Biochemist: The target is Cold shock domain-containing protein E1.

Target sequence: GSSGSSGLRRATVECVKDQFGFINYEVGDSKKLFFHVKEVQDGIELQAGDEVEFSVILNQRTGKCSACNVWRVSGPSSG

Starting antibody Fv, numbered sequentially along each chain: VH: EVQLQQSGAELVRPGALVKLSCKASGFTVTNKFIHWVKQRPEQGLEWIGWIKPSNGRTIYDPRFRGKASITADTSSNTAYLQLSSLTSEDAAVYYCATEEWSLEYNTFYWGQGTTLTVSA VL: DIQMTQSPSSLFASLGGKVTITCKASQDVYDFVAWFQHKPGKGPRLLIHYGSILQPGIPSRFSGSGSGRDYSFSISNLEPEDIATYYCLQEAYSSTFGGGTKLEIK

Modelled complex:
Amino acid sequence: GSSGSSGLRRATVECVKDQFGFINYEVGDSKKLFFHVKEVQDGIELQAGDEVEFSVILNQRTGKCSACNVWRVSGPSSG
Amino acid sequence: EVQLQQSGAELVRPGALVKLSCKASGFTVTNKFIHWVKQRPEQGLEWIGWIKPSNGRTIYDPRFRGKASITADTSSNTAYLQLSSLTSEDAAVYYCATEEWSLEYNTFYWGQGTTLTVSA
Amino acid sequence: DIQMTQSPSSLFASLGGKVTITCKASQDVYDFVAWFQHKPGKGPRLLIHYGSILQPGIPSRFSGSGSGRDYSFSISNLEPEDIATYYCLQEAYSSTFGGGTKLEIK
């Protein structure tokens, strides 16, 4: 999907574990972008295949990137 | 001023059920994460679970499933911990804490703790 | 379920010295390790978040490091106020405290 409006990115969720997951979005040396479930807006329970919008944040102290302000755009069955 | 006020000490019998409360003042809990933590003097800290009051989502340590139930009431700005089938192993101090989550910087406010005594 | 093995269980150190505490997770916790200071009669105080991020208001003599399954926490220039029990907490799989380290200063 297209990304670039207001710094927002769009991609699909690869997987979700207990309190974290990965988005299919390459950044830096990482082939996937990490997110913590507490970054998901309104507490939506994401699952693999969900399309999400998000911003990327660089933790300058660790050099690691992660997603923040994660919103579900659509589920696996885009309707 | 920000405060978390926990309910007072409880003395209960084995097999009973107890419900502890944690009321916030000076801020709202609706969009925060509320944690419950158990402390026994020789056992250290044990995380029980958290709730996000706005949607009721909970996550528990597997060791507390079936023992603990966490709920929240946004209208009274209060979270609750219910413990069932009490035994002497449940005797402890129970803390609640609110968390303002941020990936980089995080803030916790802790209640004063509630002492639970279980006696036959 | 995930275990956090914290070492040592107790430490004895001198004022002005340095101590290091470790936590080993039973599986990768993706840097989601926090470190707390706990003194009797008070709630725990968050010192380090996300493995290494020093929290606002916490002195720079506290530090955290590590990755994967292996995490370390250090206090340099020990002061009397540092007498406490310290806990690691993993936040990736539900959450799990380490067993704690009681720090005593002579």

The structures and binding effects discussed here are computed, not measured.

How would you categorise VH N55S? The asparagine hydrogen-bonds to the target's D42 backbone and rests against G43.

Structural biologist: Affinity-enhancing by prediction, so it becomes the running best. Serine keeps only the G43 contact, while VH R57 trades its salt bridge with target E45 for a hydrogen bond to the I44 backbone. A smaller side chain may fit this target loop more comfortably.

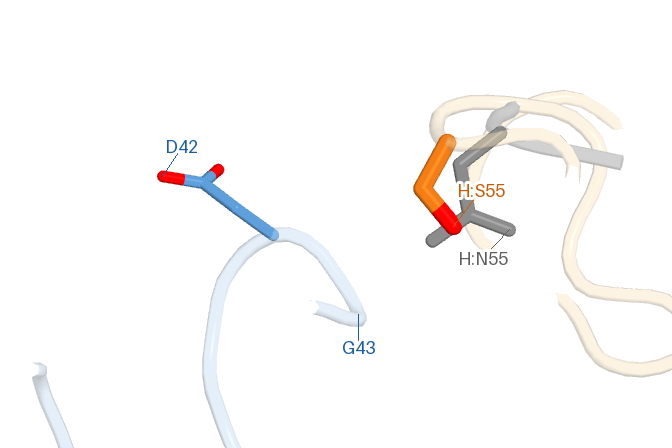
VH N55S beside target D42 and G43, with the old side chain gray, the new orange and the target's residues blue. These views use one predicted model apiece and draw its polar contacts as dashes; some don't hold up in repeat predictions, and the text doesn't count them.

Biochemist: Consider VL S94I, where serine's backbone bonds to target Q19. Does it raise, lower or preserve binding?

Structural biologist: It raises predicted binding and is carried forward. Isoleucine lies against target D18 and bonds to it through the backbone, while VL Y93 takes over the Q19 bond. The added packing probably outweighs VH I59 slipping off Q19.

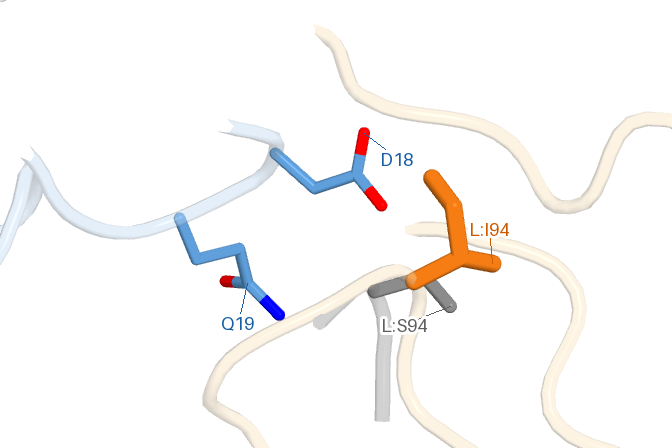
VL S94I with target D18 and Q19.

Biochemist: VL E91 forms a salt bridge with target K38 and backbone bonds to Q19 and H36. Does E91D undermine the running best?

Structural biologist: Yes, modelled binding weakens. All those interactions survive, so the contacts don't explain it. Perhaps the shorter aspartate reaches the lysine less easily.

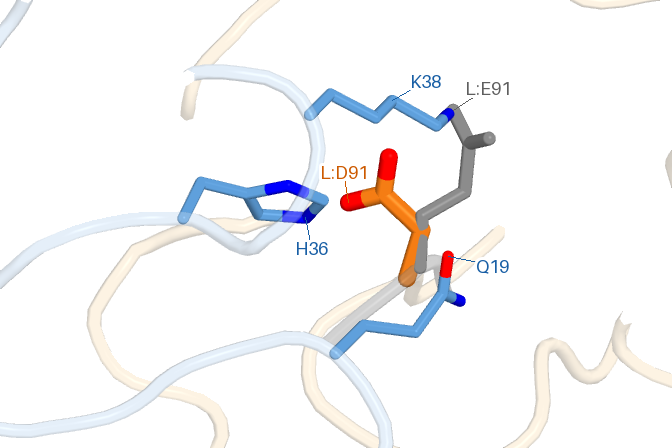
VL E91D with target Q19, H36 and K38.

Biochemist: Is VH W50F/VL Y93R/VL I94L likely to gain or lose affinity? The tryptophan contacts target Q19 and K38, the tyrosine D18, Q19 and F20, and the isoleucine D18.

Structural biologist: A large loss is predicted, with no reliable pose. Phenylalanine cannot supply tryptophan's hydrogen bond to Q19, but no single mutation can be blamed.

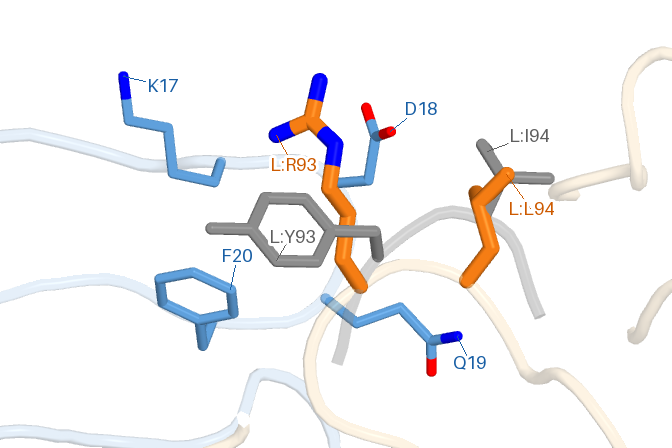
VL Y93R/I94L with target K17, D18, Q19 and F20.

Biochemist: Categorise VL E91W, again replacing the glutamate that pairs with target K38.

Structural biologist: Strongly affinity-reducing in the model. Tryptophan stacks against target H36, but the salt bridge and Q19 bond disappear, and VH E99 stops packing against K38. Given the aspartate result, both charge and reach seem to matter.

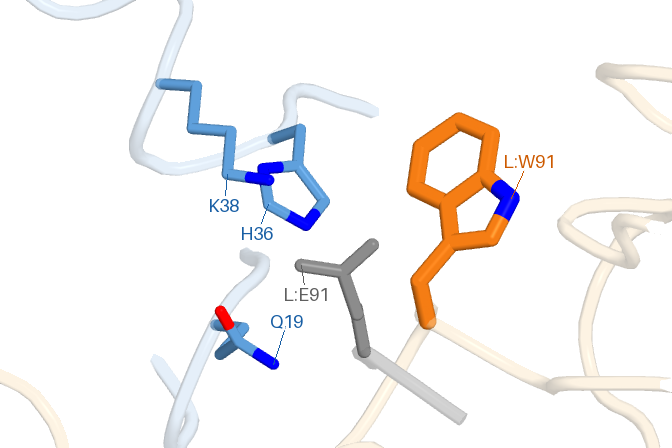
VL E91W with target Q19, H36 and K38.

Biochemist: What does VH S55Q/VL Y50W/VL A92H do to binding? On the target, the serine bonds to G43, the tyrosine to N59 and R61, and the alanine to Q19 while touching F20.

Structural biologist: It lowers predicted binding sharply. Histidine retains alanine's contacts, but glutamine and tryptophan keep only packing. Lost hydrogen bonds may contribute, though the three effects cannot be separated.

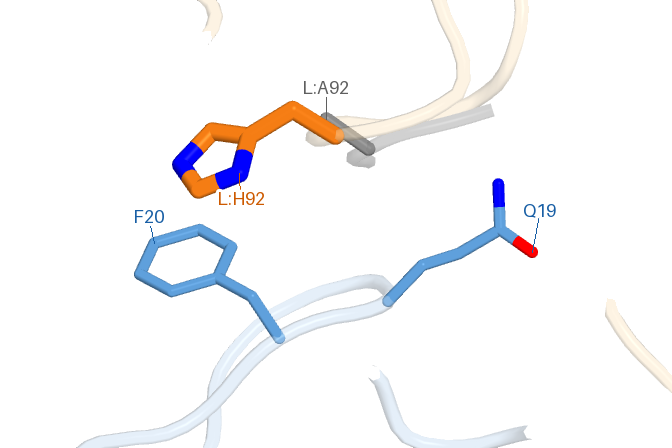
VL A92H with target Q19 and F20.

Biochemist: Does VH F33W/VH K52I/VL I94L undermine the running best? Those positions contact target K38, the Q41 backbone and D18, respectively.

Structural biologist: Yes, severely by prediction, and no dependable pose emerges. Tryptophan might crowd K38, and isoleucine lacks lysine's hydrogen-bonding tip, but neither idea is tested alone.

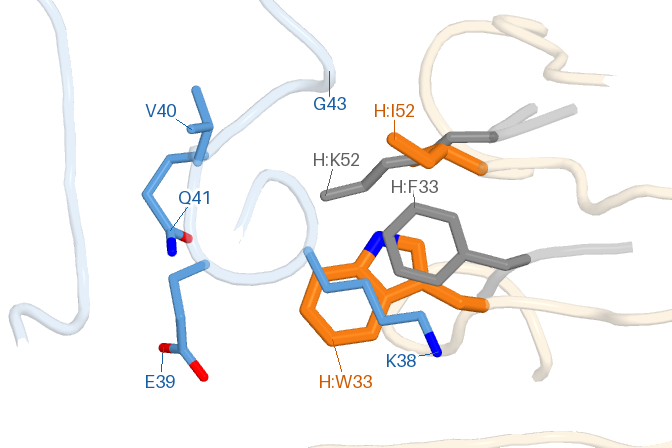
VH F33W/K52I with target K38, E39, V40, Q41 and G43.

Biochemist: Assess VH I59Q/VL Y50S/VL A92P. The isoleucine only grazes target D18 and Q19, the tyrosine holds N59 and R61, and the alanine meets Q19 and F20.

Structural biologist: It is expected to lose much affinity. Glutamine gains a bond to the D18 backbone and proline keeps alanine's contacts, but serine loses touch with the target. VH K52 and S55 also lose contacts, suggesting a wider shift.

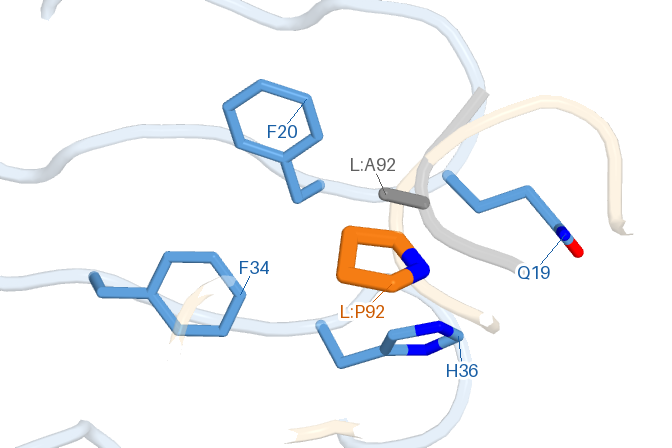
VL A92P with target Q19, F20, F34 and H36.

Biochemist: Where do you place VH F33Q? The ring leans on target K38.

Structural biologist: Strongly affinity-reducing, as computed, with no trustworthy pose. This single mutation suggests that lysine's long hydrocarbon stem needs a nonpolar face, which glutamine provides poorly.

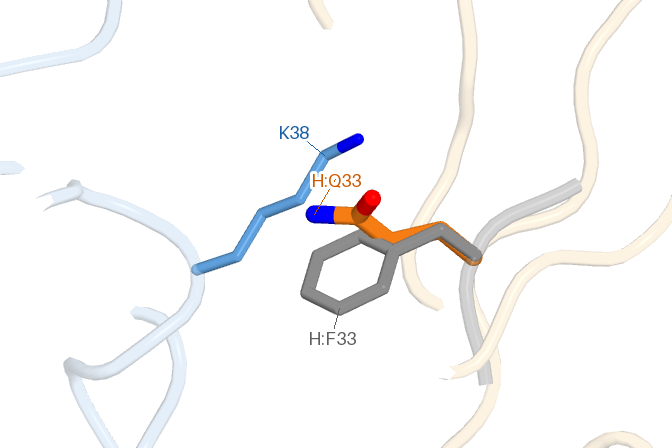
VH F33Q laid onto the earlier design's pose, with target K38.

Biochemist: Consider VH S54I/R57F/L103Y. The serine has no lasting contact, the arginine meets target I44 and E45, and the leucine touches I57. Which way does binding go?

Structural biologist: Up, in the prediction, making this the running best. Tyrosine bonds to the target's H36 and A67 backbones and nestles against those residues, E39, I57, S66 and C68. Phenylalanine keeps the E45 packing, and isoleucine brushes D42. A ring filling space with its hydroxyl anchored is the likeliest explanation, though no candidate isolates it.

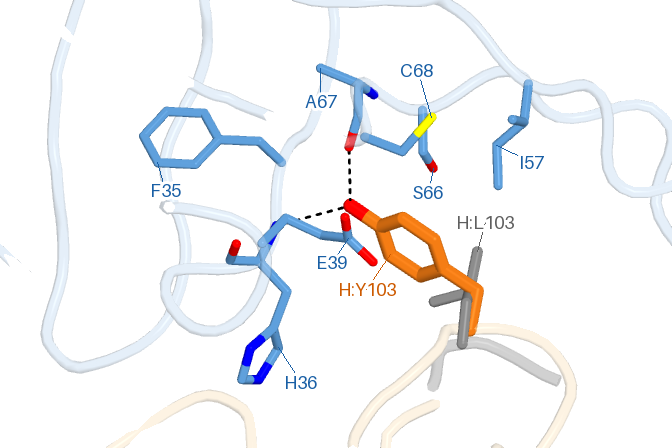
VH L103Y with target F35, H36, E39, I57, S66, A67 and C68.

Biochemist: Does VH W101Y/VL A92G/VL I94R undermine that? The tryptophan covers target H36, K38 and E39, bonding to the last; the alanine meets Q19 and F20, and the isoleucine D18.

Structural biologist: Yes, predicted binding drops. Arginine gains a salt bridge to D18, but tyrosine loses H36 and the E39 bond, glycine loses F20, and VH Y103 leaves H36 and E39. The new charge pair apparently cannot offset these losses.

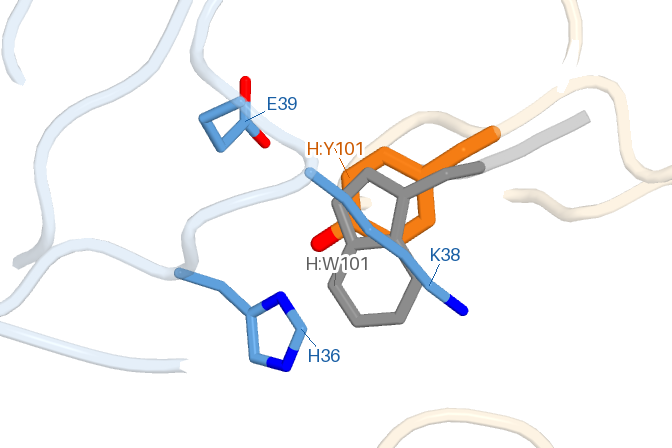
VH W101Y with target H36, K38 and E39.

Biochemist: Would VL F32Y/A92M/Y93R gain or lose affinity? The phenylalanine touches target F34 and H36, the alanine Q19 and F20, and the tyrosine D18, Q19 and F20.

Structural biologist: The model expects a heavy loss. Methionine reaches F34 but loses the Q19 backbone bond, the new tyrosine leaves H36, and arginine keeps only D18. Together they probably disturb the fit against the target's aromatic patch.

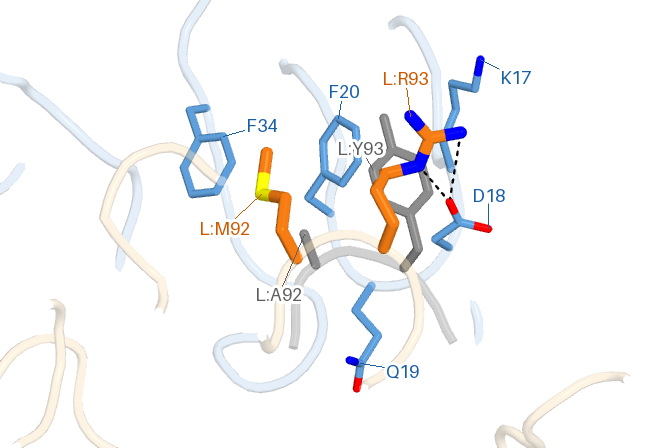
VL A92M/Y93R with target K17, D18, Q19, F20 and F34.

Biochemist: Categorise VH K52R. The lysine now rests on target G43.

Structural biologist: Affinity-neutral by prediction, so lysine stays. Arginine adds bonds to the target's V40 and Q41 backbones, which may merely replace bonds to water.

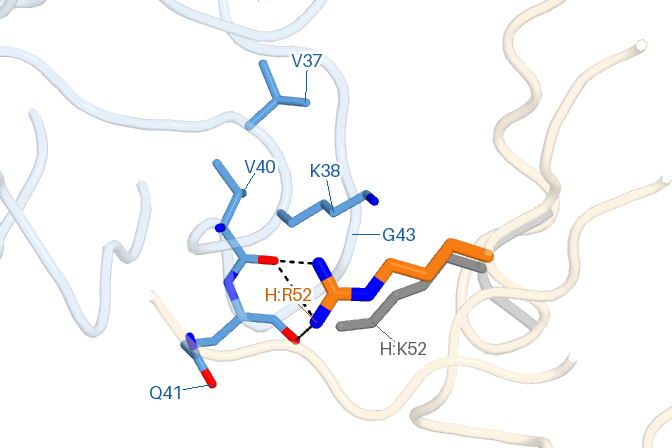
VH K52R with target V37, K38, V40, Q41 and G43.

Biochemist: Does VH F57E/VH W101D/VL D31Y raise, lower or preserve binding? The phenylalanine lies on target E45, the tryptophan on H36, K38 and E39, and the aspartate pairs with K64.

Structural biologist: It greatly lowers predicted binding, leaving no credible pose. Acids placed near E45 and E39 could be repelled, and tyrosine cannot keep the salt bridge. Any of these might be responsible.

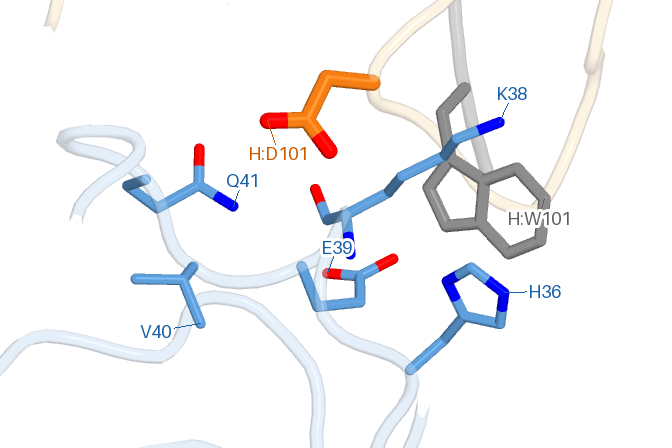
VH W101D laid onto the earlier design's pose, with target H36, K38, E39, V40 and Q41.

Biochemist: VL Y30 sits against target F20 and F34. Does Y30W undermine the running best?

Structural biologist: No, it keeps pace in the model, though it is not adopted. The larger ring also reaches target F22, but VL A92 loses F20, possibly an even trade.

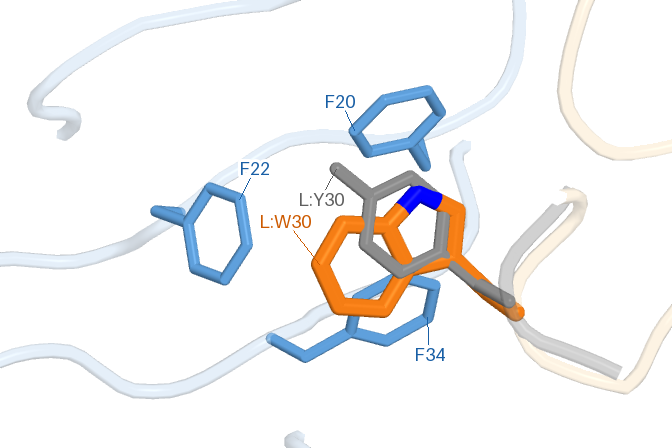
VL Y30W with target F20, F22 and F34.

Biochemist: Assess VL S95N, where serine hydrogen-bonds to target Q19.

Structural biologist: Predicted affinity holds, and serine stays. Asparagine makes the same bond, so either small polar residue seems adequate.

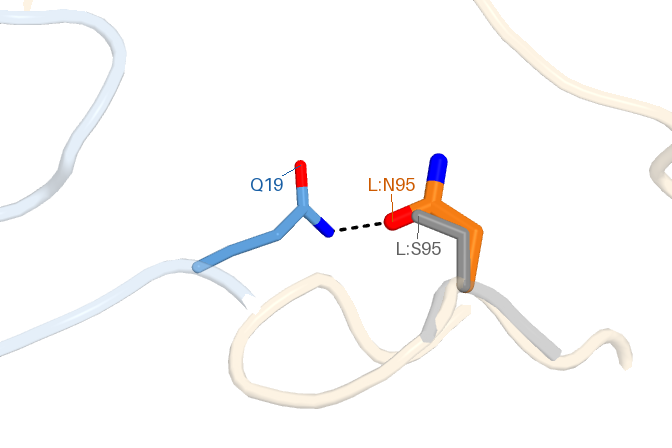
VL S95N with target Q19.

Biochemist: Which design is best overall?

Structural biologist: The one carrying VH S54I/N55S/R57F/L103Y and VL S94I. It is predicted to bind far better than the start, with a confidently modelled interface.

Final sequence: VH: EVQLQQSGAELVRPGALVKLSCKASGFTVTNKFIHWVKQRPEQGLEWIGWIKPISGFTIYDPRFRGKASITADTSSNTAYLQLSSLTSEDAAVYYCATEEWSYEYNTFYWGQGTTLTVSA VL: DIQMTQSPSSLFASLGGKVTITCKASQDVYDFVAWFQHKPGKGPRLLIHYGSILQPGIPSRFSGSGSGRDYSFSISNLEPEDIATYYCLQEAYISTFGGGTKLEIK

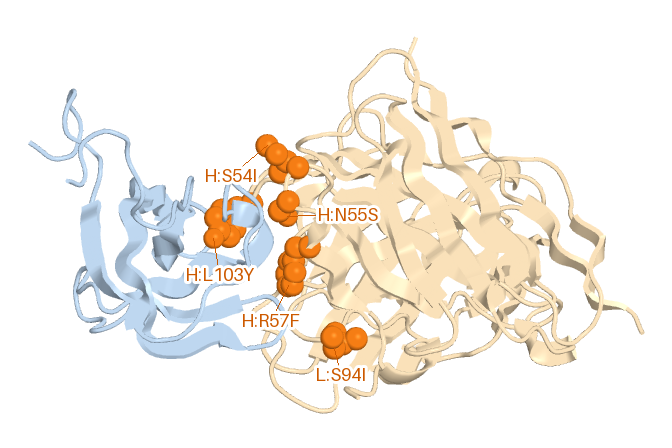
The whole final complex, target pale blue and binder pale orange, with side chains that differ from the start as orange spheres.

Biochemist: What does this target want from a binder?

Structural biologist: The predictions favor surrounding target K38 with rings at VH F33, W50 and W101 and glutamates at VH E99 and VL E91. Target Q19 takes hydrogen bonds from VH W50, the backbone of VL 91 to 93, and a small polar residue at VL 95, while VL I94 covers D18. Aromatics at VL 30, 32 and 93 meet the target's F20, F34 and H36, and VL D31 pairs with K64. Serine suits VH 55, and VH Y103 appears valuable, although it arrives with other mutations.

The predictions argue against a shorter or bulky uncharged residue at VL 91, glutamine at VH 33 and, less certainly, acids facing target E39 and E45. Extra contacts alone, as with VH K52R, need not improve predicted binding.